# Side-chain replacements in a nanobody directed at DDW98_15975

The target is the nucleoid-associated protein DDW98_15975 from Gammaproteobacteria, or possibly one domain of it. Its modelled binding site consists of helical surface beside a small glycine-rich loop.

Target sequence: MNSMAGPFDKLFEQARRLGDDMQRAAHDLANLEVTGEAGAGLIQVKLNGRREVNEVRIDPQLLRDQALLEDLLAGAMNDALRKLEKALGQKVTGMAGGFKMPGGFPGA

Starting nanobody sequence: EVQLVESGGGLVQAGESLRLSCAASGSTSGIAMMGWYRQPPGKQREGVAAILSNGLIAYAESVKGRFAISKANAKNTVYLQMNSLRPEDTAVYYCKVQQGRVDYWGQGTQVTVSS

Computed backbone of the complex, before any changes:
Amino acid sequence: MNSMAGPFDKLFEQARRLGDDMQRAAHDLANLEVTGEAGAGLIQVKLNGRREVNEVRIDPQLLRDQALLEDLLAGAMNDALRKLEKALGQKVTGMAGGFKMPGGFPGA
Amino acid sequence: EVQLVESGGGLVQAGESLRLSCAASGSTSGIAMMGWYRQPPGKQREGVAAILSNGLIAYAESVKGRFAISKANAKNTVYLQMNSLRPEDTAVYYCKVQQGRVDYWGQGTQVTVSS
Repeated sequence: MNSMAGPFDKLFEQARRLGDDMQRAAHDLANLEVTGEAGAGLIQVKLNGRREVNEVRIDPQLLRDQALLEDLLAGAMNDALRKLEKALGQKVTGMAGGFKMPGGFPGA
Repeated sequence: EVQLVESGGGLVQAGESLRLSCAASGSTSGIAMMGWYRQPPGKQREGVAAILSNGLIAYAESVKGRFAISKANAKNTVYLQMNSLRPEDTAVYYCKVQQGRVDYWGQGTQVTVSS
């Protein structure tokens, strides 16, 4: 790859490394998972670090009561979101000492 | 808004029983679920038992046949009868109420089961 020899080679190499770092960070977040629940486990929702829903489990007994199902599902989603925010905060704190996310420096 | 008052925890020997209670007060219409969760030492909080507004009752597999949840509707009070207690039941037990889509938690009561 010598069609861009000279000053642009270093710029393109730095841009490629940044893209690689961002790809690795995105993969690491996809492996972080939390489980929210409601009704002592009758509904479970799993979210990953990219805020994607990996799984929803609903106990079949709830299917007979739509309003109750909707309330418990909302509760399980809120529980999952709260747990995810806590897990992401702890992960960022652990990273601040040795690993940096592209696009900014998380506090000292 | 719902306020929760828990009671009934303590220290017991394996094989003994305890009864926990949780009284809900304040604005108590629209309660979807009342139940019990526990946090064993060094572990995450886990569901133990719940009673839903439609009468459905759920138990964690580890407590089925030993624990019984019940509710005194006139008092908005939920009970957990804990029989045949084991050391692994040692935990802080929390009352939880879900009203609509909002969760309320009690302050927790310690249950310790010695062998």

The target loop runs from Gly39 to Gly41, between strand residues Glu37, Ala38 and Leu42. The helical surface presents Leu68 and Leu72 among polar residues such as Gln61, Asp71, Asn78 and Arg82. Numbering is sequential along each chain and follows no antibody scheme.

All structures and outcomes are computed, not measured, with each change judged by how a structure prediction model rates the interface. Each step alters the best design so far, called the template.

Step 1. M33S/L56I improves predicted binding and becomes the template. In CDR1, Ser33 gives up methionine's contact with target Gly39, while Ile56 in CDR2 rests on target Gln61 as leucine did. Binder Arg101 gains a backbone hydrogen bond to target Asn78, which may help, but neither replacement can be credited alone.

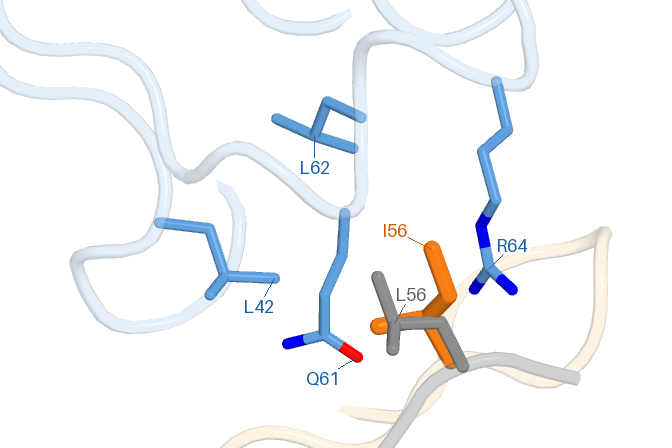
L56I beside target Leu42 and Gln61, with the old side chain gray, the new one orange and target residues blue. Throughout, dashed lines are the polar contacts of just the one model drawn; the description keeps to bonds found in a majority of the models.

Step 2. S53P/I56L/G100L ranks far worse. In the template, Ser53 (CDR2) and Gly100 (CDR3) only graze target Leu68 and Asp71, respectively. The variant cannot be placed reliably, perhaps because adding proline and removing glycine restrict the loop backbones.

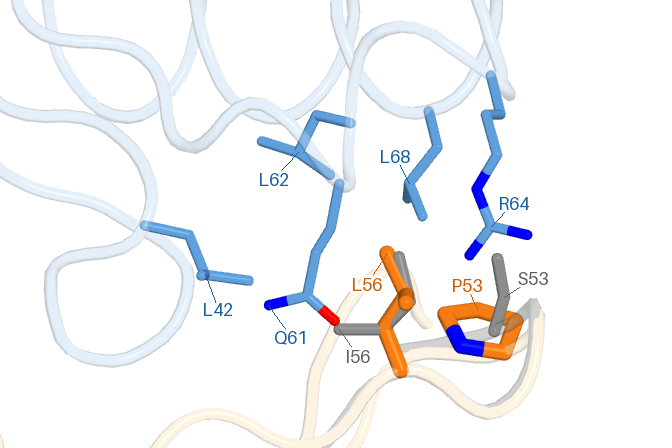
I56L and S53P near target Gln61 and Leu68.

Step 3. With A50F/Q98V, predicted affinity is much lower, and no dependable complex emerges. Binder Ala50 (CDR2) lies against target Gly39, where a phenyl ring may not fit. Gln98 (CDR3) contacts target Leu72 and hydrogen-bonds to the backbone of target Asp71, a bond that valine's side chain cannot make.

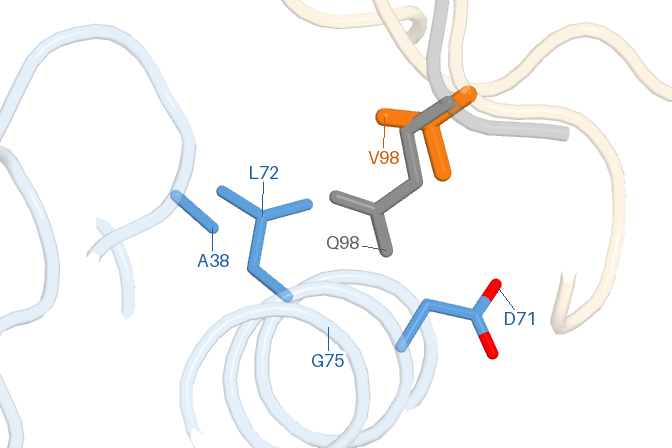
Q98V overlaid on the template pose, near target Asp71 and Leu72.

Step 4. A32I/N54Y/A58S/Q98S is a far poorer predicted binder. Template Asn54 (CDR2) hydrogen-bonds to target Asp65 and leans on Leu68, which binder Ala32 also brushes. Larger residues might crowd this patch, while the serines may weaken contacts with target Leu42 and Leu72. The variant's position is too uncertain to tell.

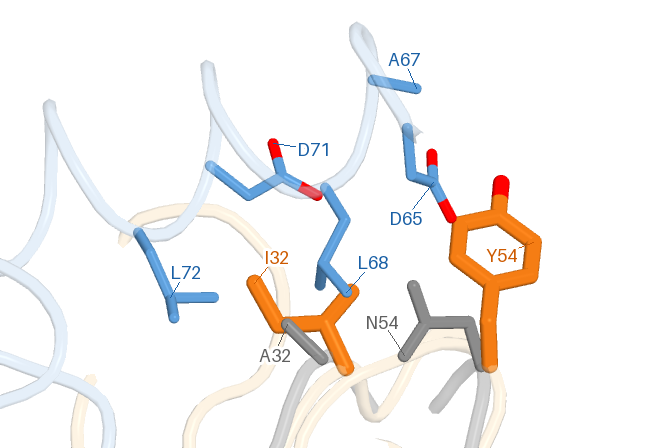
N54Y and A32I overlaid on the template pose, near target Asp65, Leu68 and Leu72.

Step 5. N54H/I56Q sharply reduces predicted binding and leaves the docking unresolved. Histidine may not reproduce asparagine's hydrogen-bond geometry with target Asp65, and flexible, polar glutamine may sit less snugly than isoleucine on target Gln61.

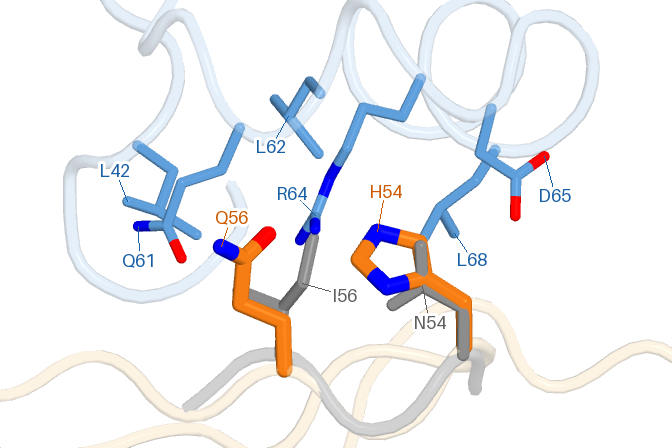
I56Q and N54H overlaid on the template pose, near target Gln61 and Asp65.

Step 6. A32S/Q98L/R101G is predicted to bind far worse. It removes the binder amide that bonds to target Asp71 and the arginine that covers target Ala74, and adds a hydroxyl near the target's helical leucines. Without a trustworthy structure, the cause remains open.

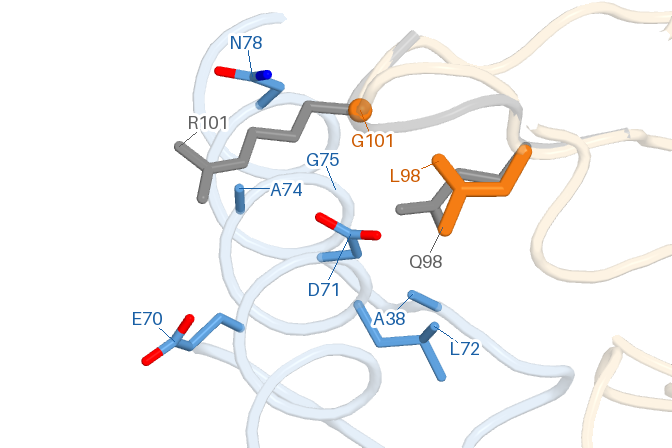
Q98L and R101G overlaid on the template pose, near target Asp71, Leu72 and Ala74.

Step 7. S53D/R101N/D103K ranks much worse, with no settled orientation. Template Asp103 (CDR3) forms a salt bridge with target Arg82, so lysine plausibly turns attraction into repulsion. Shortening binder Arg101 or placing a charge near target Leu68 could also contribute.

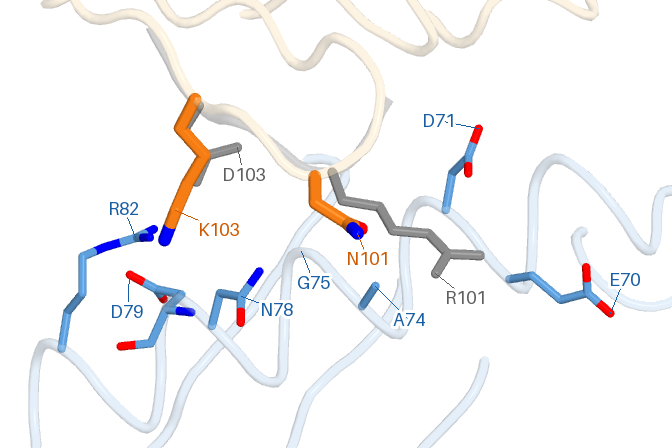
R101N and D103K overlaid on the template pose, near target Ala74, Asn78 and Arg82.

Step 8. For A50Q/I56H/G100R/D103W, predicted affinity is far lower. Binder Gln50 reaches target Ala40, His56 hydrogen-bonds to target Gln61, and Trp103 spreads over target Ala38, Gly75 and Asp79; Arg100 remains peripheral. However, the bridge to target Arg82 disappears, as do hydrogen bonds to target Ala40, Asp65 and Asn78. Added bulk seems a poor exchange for these polar links.

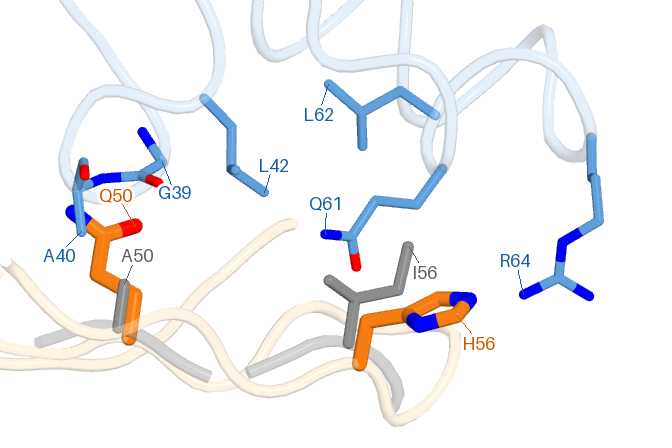
I56H and A50Q near target Gly39, Ala40 and Gln61.

Step 9. Predicted binding is greatly reduced by L52E/S53D/A58L/Q98R, and no credible arrangement is found. Binder Leu52 (CDR2) nestles among target Leu42, Leu68 and Leu72, where burying a glutamate should be costly. The larger side chains at binder positions 58 and 98 may add strain.

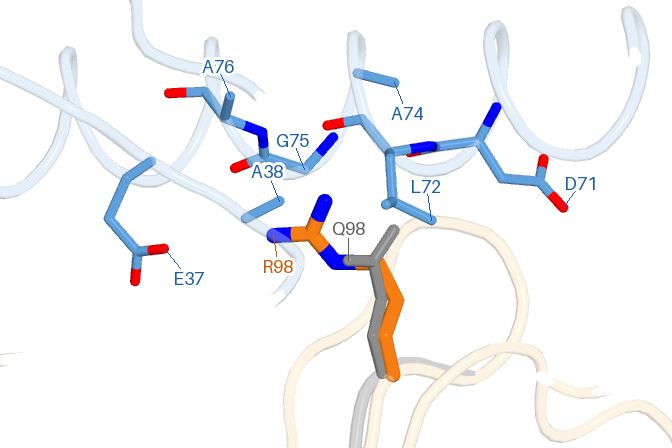
Q98R overlaid on the template pose, near target Asp71, Leu72 and Gly75.

Step 10. I56L/Q98T gives a much poorer predicted binder, whose placement is uncertain. Threonine is probably too short to match glutamine's reach toward target Asp71 and Leu72, although the return to leucine beside target Gln61 may share responsibility.

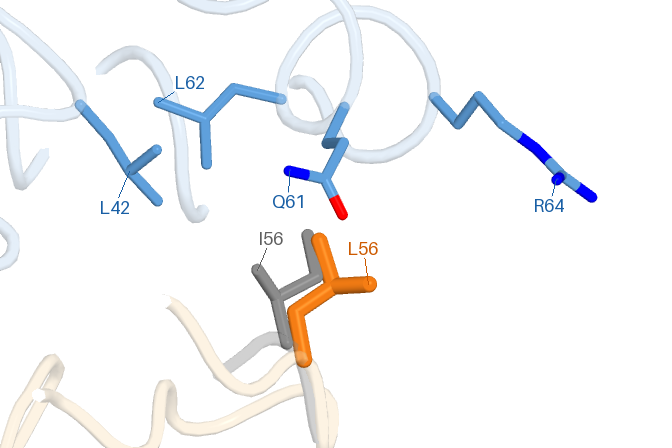
I56L near target Leu42 and Gln61.

Step 11. T28I/A58N/K96N ranks better and is carried forward. Asn58 (CDR2) keeps alanine's contact with target Leu42 and adds hydrogen bonds to the backbone of target Gly39 and Ala40. This is a plausible source of the gain, since glycine-rich loops expose their backbone, and binder Ile28 and Asn96 make no lasting contact. In the framework, Tyr37 settles against target Ala40 and loses its hydrogen bond to target Glu37, which now bonds to the backbone of binder Gly47.

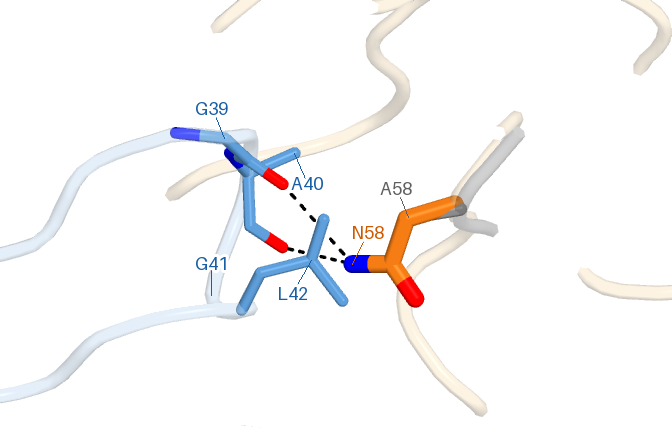
A58N near target Gly39, Ala40 and Leu42.

Step 12. S33M/L52A/I56L/N58A is predicted to bind much worse. Binder Ala52 reaches target Leu68 but no longer Leu42 or Leu72, Ala58 loses the loop hydrogen bonds, and Asn54 slips off target Leu68. Extra packing by binder Met33 and Leu56 apparently cannot compensate.

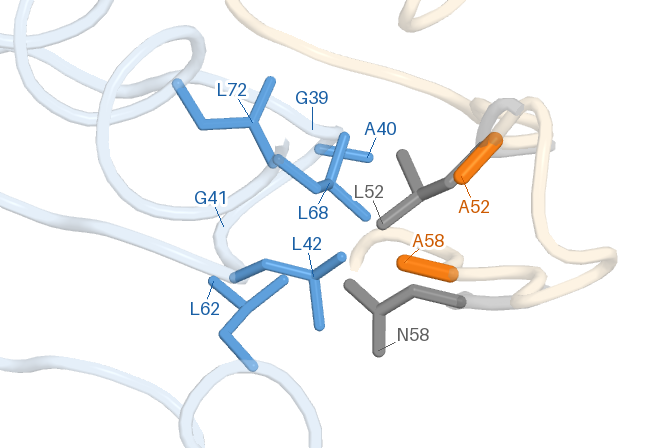
N58A and L52A near target Gly39, Leu42, Leu68 and Leu72.

Step 13. With N96K/Q98L/R101G/V102R, predicted affinity is higher, and this CDR3 enters the template. Restored Lys96 forms a salt bridge with target Glu37. Leu98 gives up the hydrogen bond to target Asp71 and lies across Leu72 and Gly75, a surface suited to a nonpolar side chain. The backbone of Gly101 bonds to target Asn78, while Arg102 has no persistent partner. Elsewhere, binder Ala32 meets target Asp71, Tyr37 regains its bond to target Glu37, and Asp103 approaches the like-charged target Asp79. Q98L/R101G also appears in step 6, so its effect evidently depends on the surrounding sequence.

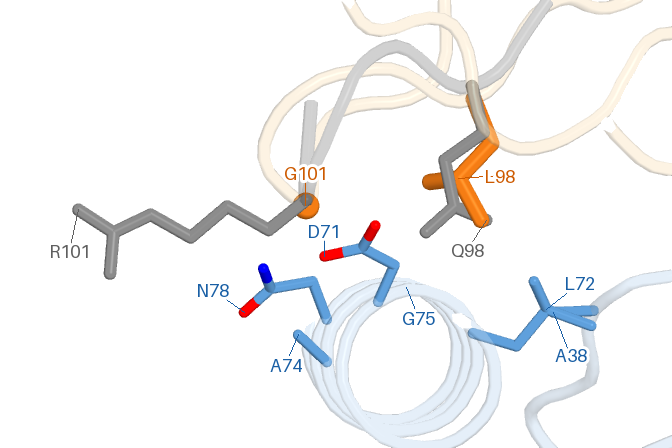
Q98L and R101G near target Leu72, Gly75 and Asn78.

Step 14. I56L/N58A reduces predicted binding. Both binder positions keep their packing, on target Gln61 and Leu42 respectively, but alanine cannot hydrogen-bond to the target loop. This supports a role for the Asn58 amide without separating it from I56L.

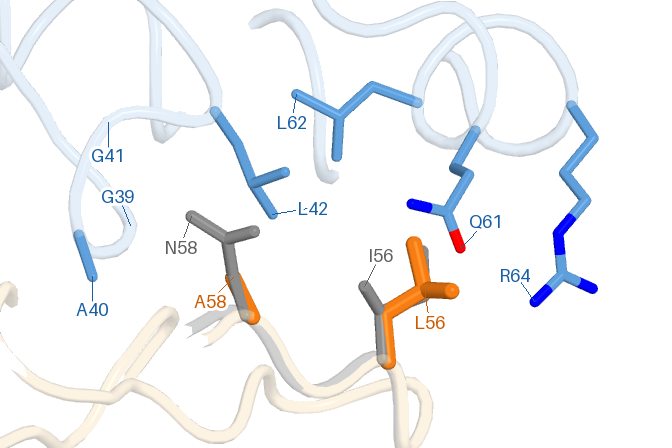
N58A and I56L near target Gly39, Ala40 and Gln61.

Step 15. A50F/G101H/D103R ranks far worse and yields no reliable complex. As in steps 3 and 7, likely liabilities are a large ring against target Gly39 and a positive charge facing target Arg82. Binder His101 might also disturb the backbone bond to target Asn78.

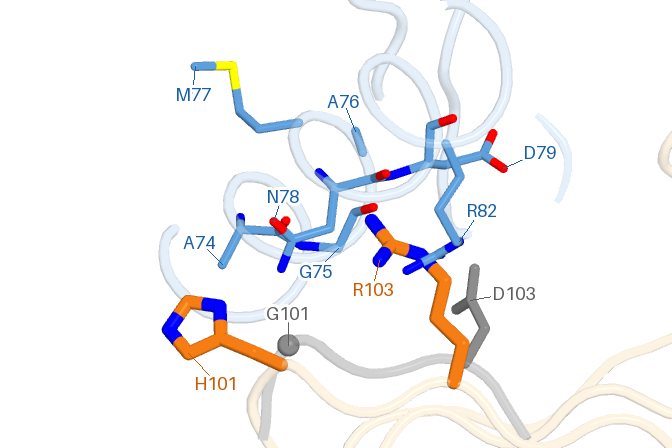
D103R and G101H overlaid on the template pose, near target Asn78, Asp79 and Arg82.

Step 16. I56L/N58A/L98W/G101K is a poorer predicted binder. Binder Trp98 covers target Ala38, Gly39 and Leu72, and Lys101 pairs with target Glu70. Against this, the loop hydrogen bonds of Asn58 are gone, and binder Lys96 loses target Glu37 and approaches the like-charged target Arg82. Because I56L/N58A already ranks worse by itself, the CDR3 pair fails to rescue it but is not necessarily harmful.

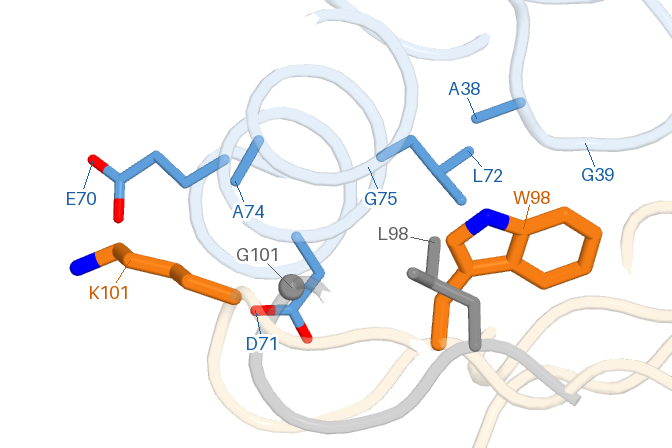
L98W and G101K near target Ala38, Glu70 and Leu72.

Step 17. After S53D/L98S, predicted affinity is far lower, and the binding mode is undefined. Serine offers little to cover target Leu72 and Gly75, while binder Asp53 brings a negative charge beside target Leu68, on an already acidic surface. Either could account for the drop.

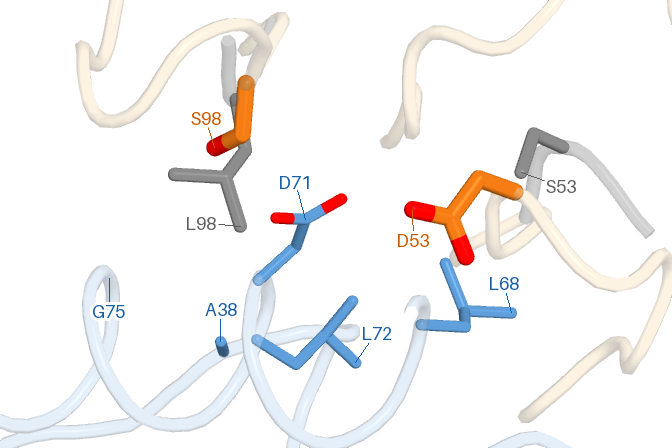
L98S and S53D overlaid on the template pose, near target Leu68, Leu72 and Gly75.

Step 18. I56V/L98I/G101V is predicted to bind far worse. Binder Val56 scarcely reaches target Gln61, and Ile98 contacts target Asp71 instead of Leu72 and Gly75, although Val101 keeps the backbone bond to target Asn78. The framework gains polar links to target Glu37 and Asp79, but Tyr37, Leu52 and Asn54 lose interactions with target Ala40, Leu42 and Asp65, respectively. Modest changes in side-chain shape appear to shift the whole interface.

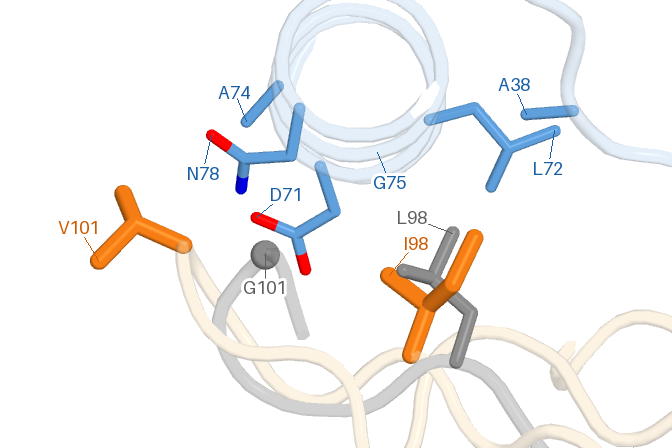
L98I and G101V near target Asp71, Leu72 and Asn78.

The best design is the template from step 13, which ranks far better than the start and has a confidently predicted interface. It carries T28I/M33S/L56I/A58N/Q98L/R101G/V102R.

Final sequence: EVQLVESGGGLVQAGESLRLSCAASGSISGIASMGWYRQPPGKQREGVAAILSNGIINYAESVKGRFAISKANAKNTVYLQMNSLRPEDTAVYYCKVLQGGRDYWGQGTQVTVSS

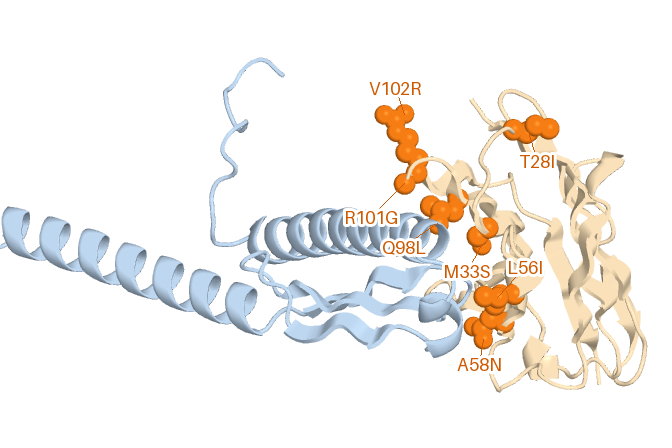
The final complex, with the target pale blue, the binder pale orange and side chains that differ from the start as orange spheres.

For this target, the predictions favor a nonpolar center ringed by polar links. Binder Leu52 sits among the target's leucines, Leu98 covers target Leu72 and Gly75, and Ile56 rests on target Gln61. Around them, binder Asn58 and Tyr37 hydrogen-bond to the target loop, Asn54 to target Asp65, and the backbone of Gly101 to target Asn78. Binder Lys96 and Asp103 complement the charges of target Glu37 and Arg82.

In the binder, the predictions disfavor bulk at positions 50 and 54, acidic residues at 52 and 53, truncation of Leu52 or Asn58, short or beta-branched side chains at 98, and loss of the negative charge at 103. Every step combines replacements, so each of these preferences is an inference that may depend on neighboring residues.